User: The target is a tetratricopeptide repeat protein from Oceanospirillales: MSSIIFFFRQPGRLLSRWLLGVGLLALLAGCGSYQVSGGVSEGIDLAYQQYAEGDCVSTIQTLSRVERMLRSYRFLQPEVSLLRGLCLERQGYFVDAMETYNYIVTTFPQSEYAYRAKARLKVLSTQPAS

The starting nanobody, numbered sequentially along its chain, is: EVQLVESGGGLVQPGGSLRLSCAASGSTSGYLGMAWYRQAPGKGRELVAGIFNGGYIDYADSVKGRFTISRDNAKNTLYLQMNSLRPEDTAVYYCAFHQRPLFSHRLIEYWGQGTLVTVSS

Structure prediction before any mutation:
């Protein structure tokens, strides 16, 4: 029985545990939502956390692991690629960042991340050579 | 929570056509996309076709040119027009709704119960 039948042993000992057991069985009848298996969701969350902490080395490593899991979730690729591009840009790898942004724009032109990638390309194309 | 109601499966001869429908209802905030997946006996579930936020459409290579995905945004209904069906298309077809809750990067997926498509003479 999952955490819900916990109940505590009180001093007890516990007549109410039978009632909770019955109620729990009734509540398990519904269809449920599913979290993405294989750690894709967790990997994206970790990558954003690492990015927010300024750790682009770890961010890019985490994003590379996530990308290997995107076979059935290709719709997540433009977001993952944008975050990689932002990290490359922050690290001063401007050619690699622009290649990443161009990949998003070319491959996922209707994505909101393509709009953001275009904005970054525009900024980078108007800067003096680094 | 999102509920999905699928319809349109059945038995069809090779070369035939079917149209699958999936009506979505409930809380649709955080929408990322809707897609059809399929699972043939003894195989894993695979993406068939999807429409994702920003209008990005993805098809499995095996169905390009034969299947067409579309969505009626007013009715929150996803359609899959399946033409030139082959025995290899025999599978249970599942509708999926992909969602990301506000303030989270977590992906939540809702699944229909599936509709069987059998392509056989």
């Amino acid at each position: 029985m999952s955490s819900i039948i916990f109940f505590f042993r009180q001093p007890g000992r516990l007549l109410s545990r039978w009632l909770l057991g019955v109620g729990l069985l009734a509540l398990l009848a519904g269809c449920g939502s599913y979290q993405v298996s294989g750690g894709v969701s967790e990997g994206i969350d970790l990558a954003y956390q690492q990015y927010a902490e300024g750790d682009c080395v770890s961010t890019i490593q985490t994003l590379s692991r996530v990308e290997r899991m995107l076979r059935s979730y290709r719709f997540l690729q433009p977001e993952v690629s944008l975050l990689r591009g932002l990290c490359l840009e922050r690290q001063g790898y401007f050619v690699d960042a622009m290649e990443t942004y161009n990949y998003i724009v070319t491959t996922f032109p209707q994505s909101e991340y393509a709009y953001r990638a275009k904005a970054r390309l525009k900024v980078l194309s108007t800067q003096p050579a680094s | 929570e999102v509920q999905l109601v699928e319809s349109g499966g059945g038995l069809v001869q090779p070369g035939g056509s079917l149209r699958l429908s999936c009506a979505a209802s409930g809380s649709t905030s955080g929408y990322l996309g809707m897609a059809w997946y399929r699972q043939a006996p003894g195989k894993g579930r695979e993406l068939v076709a999807g429409i994702f936020n920003g209008g990005y459409i993805d098809y499995a290579d095996s169905v390009k040119g034969r299947f067409t995905i579309s969505r009626d945004n007013a009715k929150n209904t996803l359609y899959l027009q399946m033409n030139s069906l082959r025995p290899e298309d025999t599978a249970v077809y599942y509708c999926a709704f992909h969602q990301r809750p506000l303030f989270s990067h977590r992906l939540i997926e809702y699944w229909g119960q599936g509709t069987l498509v059998t392509v056989s003479s």

Advisor: All structures and binding effects here are inferred by computation rather than measured.

User: How should Tyr56→Arg rank against the starting design, our reference?

Advisor: Far below it, by prediction. Tyr56, in the binder's CDR2, rests against the target's Phe75 and Phe108, while the arginine design has no reliable placement. A flexible, charged chain is probably a poor substitute for a ring beside these aromatic residues.

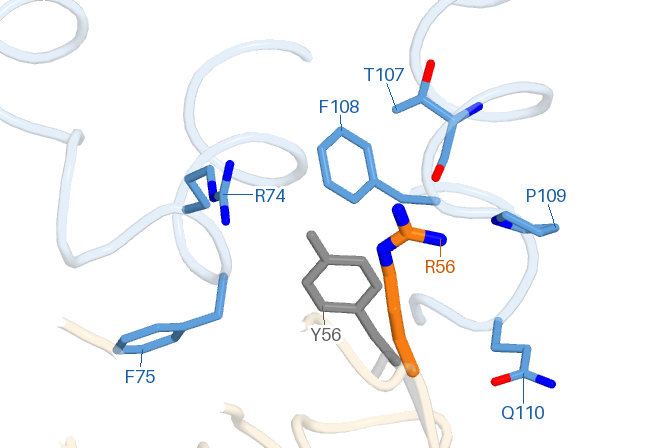
Tyr56→Arg overlaid on the earlier pose near target Arg74, Phe75 and Phe108, with the old side chain gray, the new one orange and the target blue. Each close-up shows one of several predicted models, with close polar atoms joined by dashes; a bond that most other predictions lack is treated as absent in the text.

User: Say whether Asn53→Gly with Glu109→Tyr raises binding.

Advisor: It doesn't; predicted binding drops sharply. Asn53 in CDR2 has no lasting target contact. Glu109 in CDR3 pairs backbones with the target's Tyr34, touches Val36 and Tyr73, and hydrogen-bonds to Tyr73. The new binding mode is uncertain, and neither swap can be blamed alone.

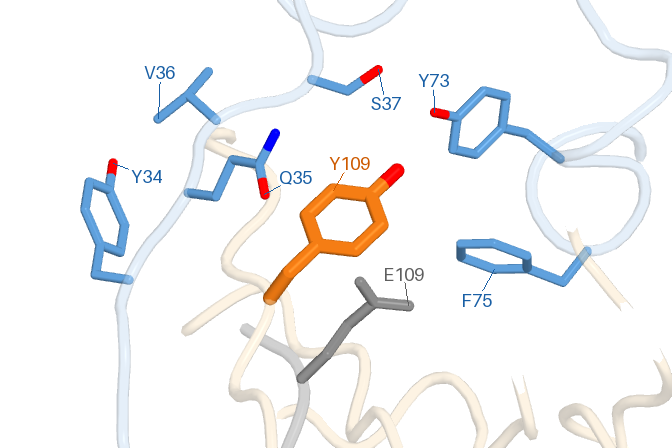
Glu109→Tyr beside target Tyr34, Val36 and Tyr73.

User: How does Gly54→Tyr with Ile108→Val compare with the reference in affinity?

Advisor: It falls far short in the prediction. Gly54 in CDR2 only grazes the target's Gln110, as Ile108 in CDR3 does Tyr34, and the variant's position is unresolved. Such light contacts explain little, though replacing glycine with a bulky ring could crowd or strain the loop.

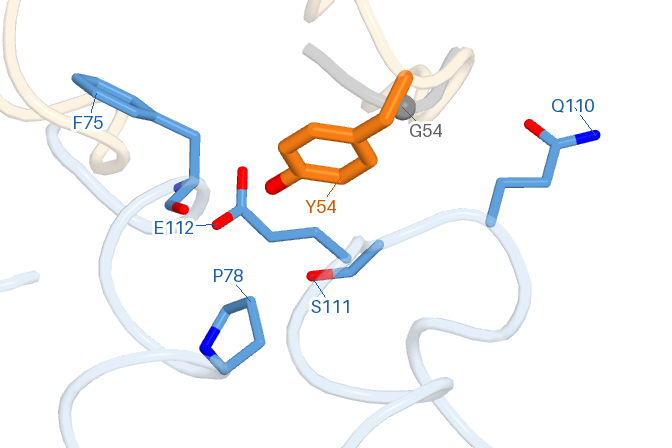
Gly54→Tyr overlaid on the earlier pose near target Phe75, Gln110 and Glu112.

User: Does the binder bind better with Tyr56→Ile and His105→Arg?

Advisor: No, it is predicted to bind worse. The swaps remove the ring against the target's Phe75 and Phe108 and a CDR3 ring against its Tyr48. No dependable complex emerges, and either loss could matter.

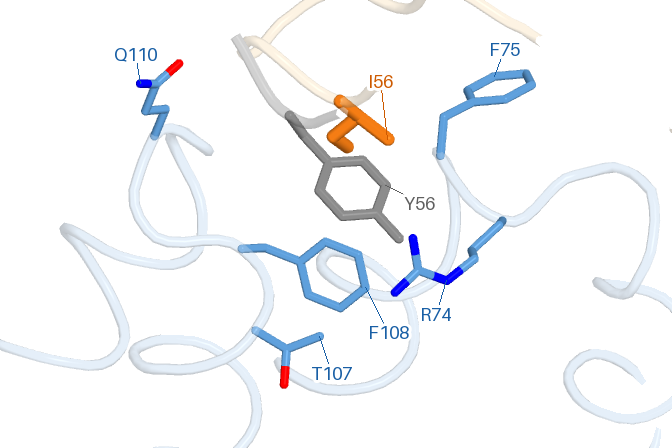
Tyr56→Ile near target Phe75 and Phe108.

User: Is Tyr59→Asn with Leu107→Ser expected to increase affinity?

Advisor: No; a decrease is expected. Tyr59 in CDR2 makes no consistent contact, whereas Leu107 in CDR3 nestles against the target's Val36, Tyr73 and Phe75, its backbone hydrogen-bonded to Ser41. Small, polar serine plausibly leaves that hydrophobic patch uncovered, but the variant's pose is uncertain and the swaps aren't separated.

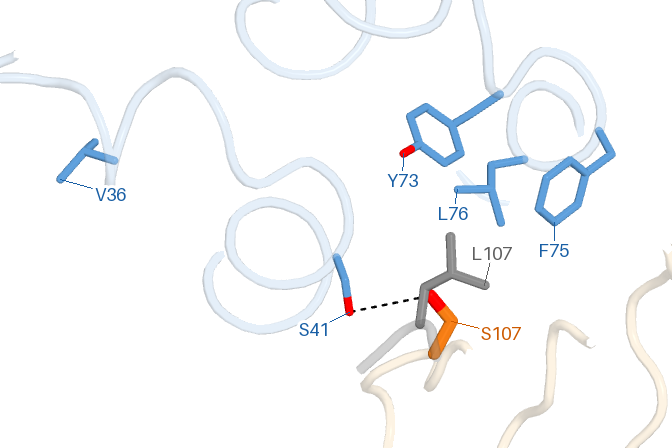
Leu107→Ser among target Val36, Ser41, Tyr73 and Phe75.

User: If we make Asn53→Gly and Pro101→Ser, do we lose affinity?

Advisor: No, a large gain is predicted, and this design becomes the reference. Neither position holds a steady target contact before or after, but the binder shifts. Its His105 backbone now hydrogen-bonds to the target's Asp45, and its Arg106 lies against Asp45 and forms a salt bridge with Glu42. Binder Leu107 leaves Tyr73 and Phe75. Removing proline from CDR3 may let the loop settle against this acidic helix, though the glycine could contribute too.

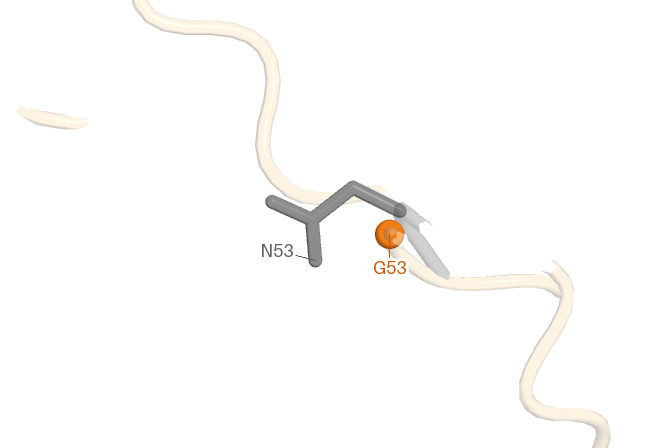
Asn53→Gly with the old binder overlaid on the new pose and no target residue near enough to draw.

User: Where does Leu107→Ile rank against this reference?

Advisor: Above it in predicted binding, so it is carried forward. Isoleucine keeps leucine's backbone hydrogen bond to the target's Ser41 and its contact with Leu76, but no longer presses against Ser41. Binder Arg106 also loses its bridge to Glu42. These contacts don't explain the gain; perhaps branching nearer the backbone fits the site better.

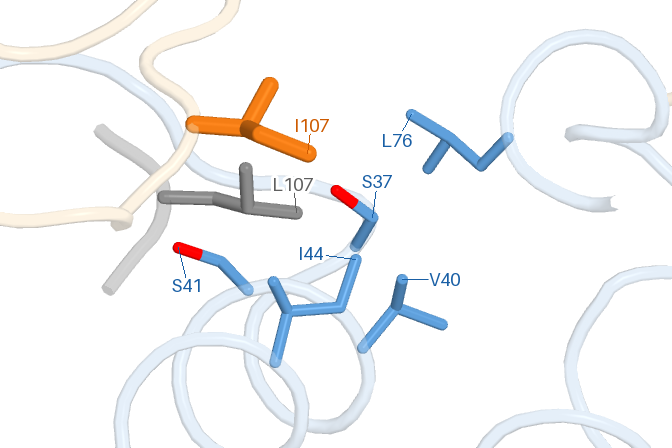
Leu107→Ile beside target Ser41, Ile44 and Leu76.

User: Say whether Asp58→Asn raises binding.

Advisor: It doesn't; it lowers predicted binding. Asp58 in CDR2 forms a salt bridge with the target's Arg74, which the similarly sized but neutral asparagine only brushes. The charge therefore seems important, and binder Arg106 regaining its bridge to Glu42 doesn't compensate.

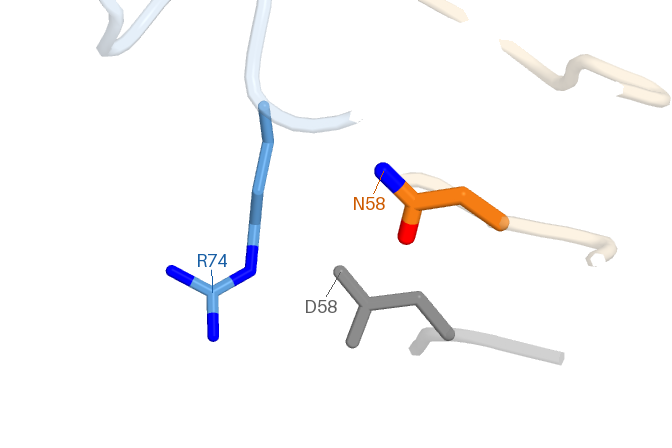
Asp58→Asn beside target Arg74.

User: How does Gly53→Glu with His98→Phe compare with the reference?

Advisor: It outperforms the reference in the prediction and replaces it. Phe98 in CDR3 meets the target's Tyr73 and Phe75, as histidine did, and its more hydrophobic ring may suit them better. Binder Leu32 gains contact with Phe75, and Glu109 trades contact with Tyr73 for Val36. Position 53, previously without a partner, now puts a negative charge near the target's Glu112. That looks unfavorable, making phenylalanine the likelier contributor, though this is not isolated.

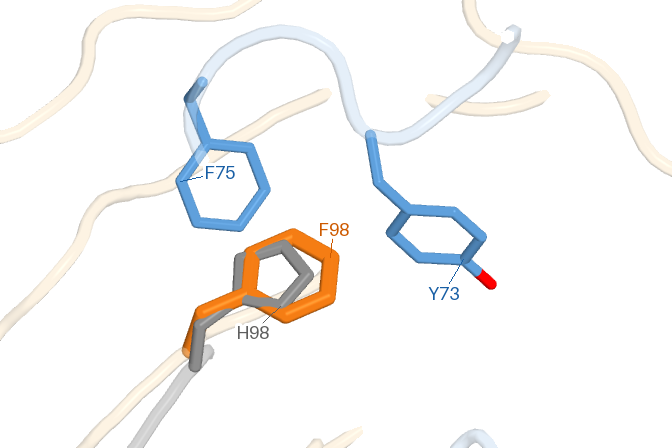
His98→Phe against target Tyr73 and Phe75.

User: Does the binder bind better with Tyr56→Trp and Glu109→Tyr?

Advisor: No, predicted binding is about the same, and the reference stays. Trp56 keeps the contacts with the target's Phe75 and Phe108 and adds Arg74. Glu109 by now pairs backbones with the target's Gln35, touches Val36 and Ser37, and hydrogen-bonds to Ser37. Tyrosine keeps the pairing and lies against Ser37 and Tyr73, giving up Val36 and the bonds to Ser37. Both swaps may be tolerated here, or their effects may cancel.

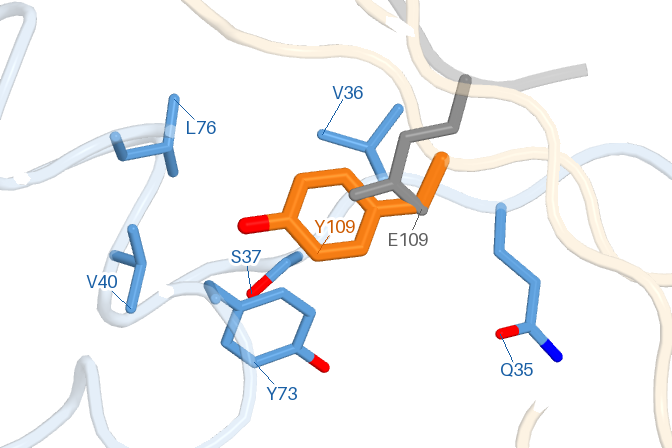
Glu109→Tyr near target Gln35, Ser37 and Tyr73.

User: Is Tyr56→Leu with Phe98→His expected to increase affinity?

Advisor: No; it is expected to fall. Leu56 touches the target's Phe75 but loses Phe108, while His98 still meets Tyr73 and Phe75. The binder shifts, and its Glu109 leaves Val36 to touch and hydrogen-bond to Tyr73. Shorter reach at 56 and a more polar ring at 98 could each cost something.

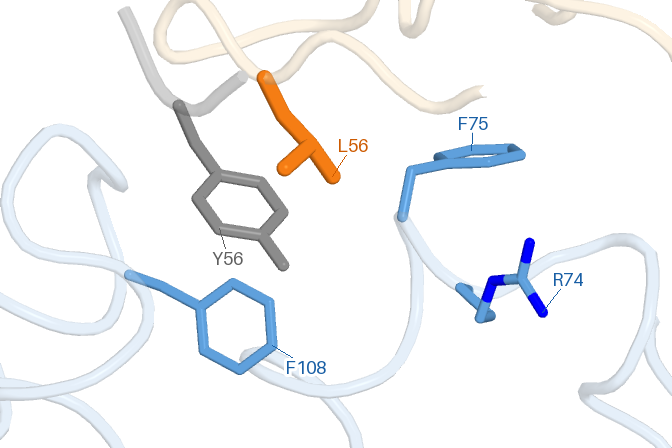
Tyr56→Leu near target Phe75 and Phe108.

User: If we make Tyr59→Phe and Arg106→Val, do we lose affinity?

Advisor: Yes, predicted affinity falls steeply. Either ring at 59 just skims the target's Arg74. Arg106, however, lies against Asp45 and forms a salt bridge with it, whereas valine touches Val36 instead. Binder Ile107 gains a backbone bond to Ser37, and Glu109 again moves from Val36 to Tyr73. Losing the charge pair is the likeliest cause, although both swaps are present.

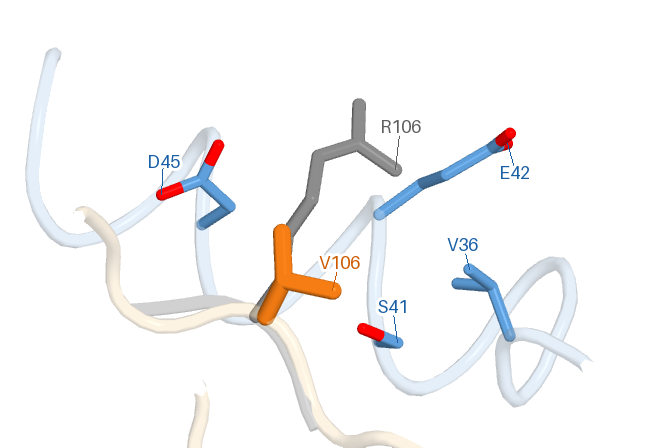
Arg106→Val near target Val36, Glu42 and Asp45.

User: How should Phe98→Tyr with Ile107→Leu be ranked?

Advisor: Far below the reference in predicted binding. Tyr98 still meets the target's Tyr73 and Phe75. Leu107 keeps the backbone bond to Ser41 but touches Ser41, Tyr73 and Phe75 instead of Leu76, and the binder's framework Leu47 loses Ser72. Leucine already ranked below isoleucine, and the added hydroxyl at 98 may fit poorly, but the contacts don't account for so large a drop.

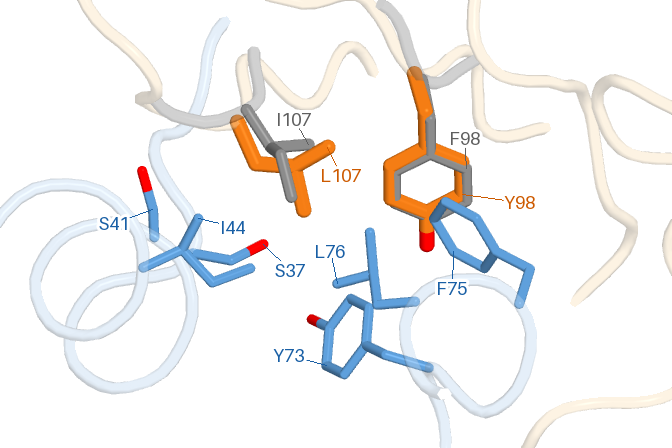
Phe98→Tyr and Ile107→Leu among target Ser41, Tyr73, Phe75 and Leu76.

User: Say whether Phe98→Glu raises binding.

Advisor: It doesn't; predicted binding is much weaker, and the complex can't be modelled with confidence. This lone swap replaces the ring against the target's Tyr73 and Phe75 with a carboxylate, which is probably costly to shield from water there.

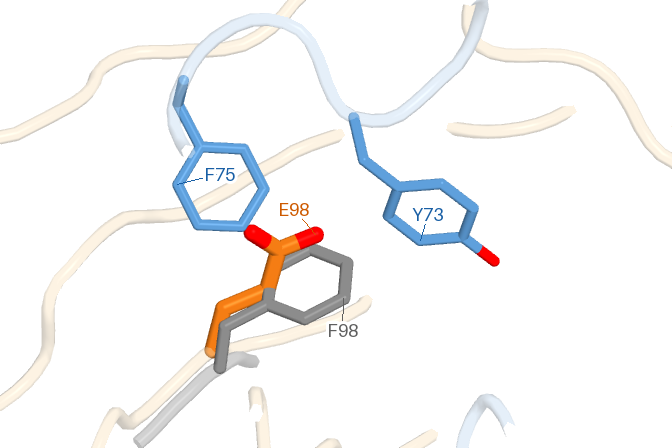
Phe98→Glu overlaid on the earlier pose beside target Tyr73 and Phe75.

User: How does Gly54→Asn with Phe98→Asp compare with the reference?

Advisor: It falls far short by prediction, with no trustworthy placement. Gly54 has only a glancing contact with the target's Gln110, while Phe98 engages Tyr73 and Phe75. Aspartate probably shares glutamate's mismatch with those rings, so the effect of Asn54 is unknown.

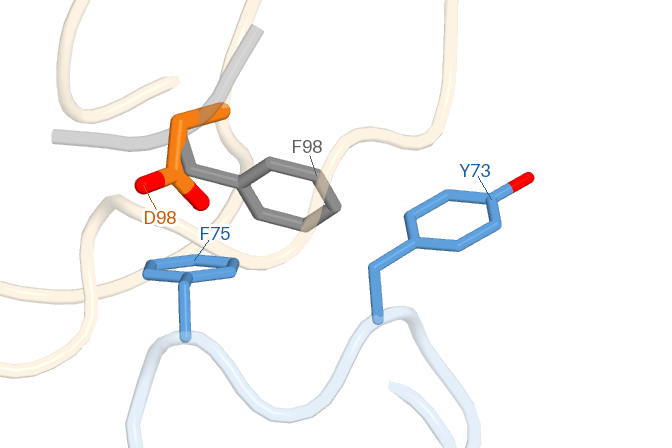
Phe98→Asp beside target Tyr73 and Phe75.

User: Does the binder bind better with Phe52→Trp and Tyr59→Asp?

Advisor: No, modelled binding is worse. Trp52 in CDR2 retains phenylalanine's contact with the target's Phe75, and Asp59 loses tyrosine's faint touch on Arg74. Binder Tyr56 also loses Phe75, and Leu47 loses Ser72. The larger ring may displace its neighbors, though Asp59 could share responsibility.

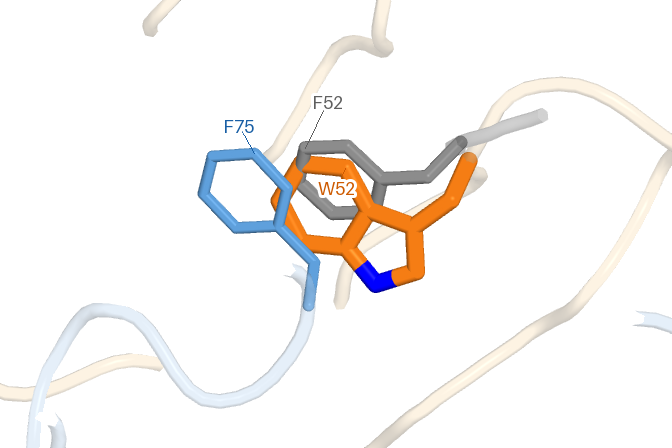
Phe52→Trp against target Phe75.

User: Is Phe98→Arg with Ile107→Leu expected to increase affinity?

Advisor: No; a large decrease is expected. The swaps replace the ring against the target's Tyr73 and Phe75 and the isoleucine against Leu76, and the new contacts can't be established. Positive charge at 98 seems no more suitable than negative, though leucine probably adds to the loss.

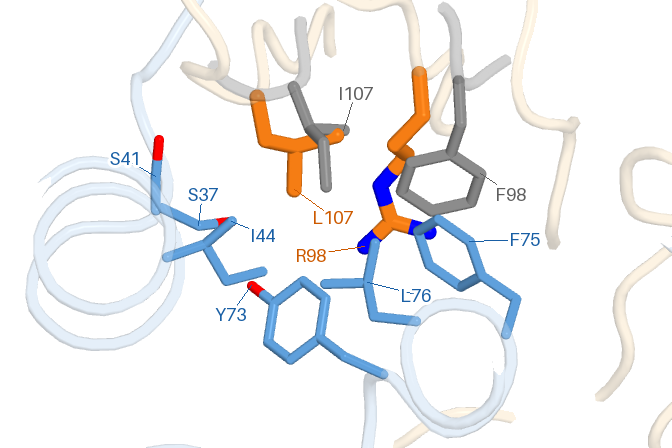
Phe98→Arg and Ile107→Leu near target Tyr73, Phe75 and Leu76.

User: Which design is best overall?

Advisor: The one carrying Asn53→Glu, His98→Phe, Pro101→Ser and Leu107→Ile. It is predicted to bind far better than the start, with a confidently modelled interface.

Its sequence is: EVQLVESGGGLVQPGGSLRLSCAASGSTSGYLGMAWYRQAPGKGRELVAGIFEGGYIDYADSVKGRFTISRDNAKNTLYLQMNSLRPEDTAVYYCAFFQRSLFSHRIIEYWGQGTLVTVSS

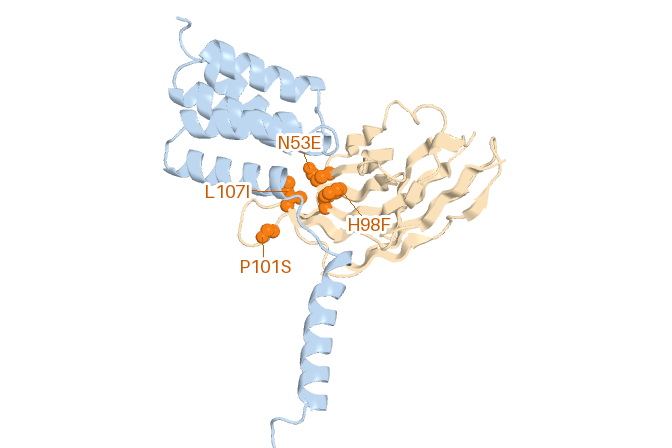
The final complex, with the target pale blue, the binder pale orange and side chains that differ from the start as orange spheres.

User: What does this target want from a binder?

Advisor: The predictions favor hydrophobic cover around the target's Phe75, supplied by binder Leu32, Phe52, Tyr56 and Phe98. Position 56 seems to need an aromatic ring that also reaches Phe108, and phenylalanine at 98 also engages Tyr73. Isoleucine is preferred to leucine at 107, against the target's Leu76.

They also favor complementary charges: binder Asp58 with Arg74 and Arg106 with Asp45. Arg100 pairs with Glu79, though it is never varied. The binder's CDR3 backbone bonds to the target's Gln35, Ser41 and Asp45, while His105 rests on Tyr48. That arrangement follows the joint change at 53 and 101, so residues without direct contacts deserve attention too.

The predictions argue against charge at 98, arginine at 56 and neutralizing Asp58. Less firmly, since these come from paired swaps, they disfavor aliphatic residues at 56, valine at 106, serine at 107, tyrosine at 98, tryptophan at 52 and replacing Gly54.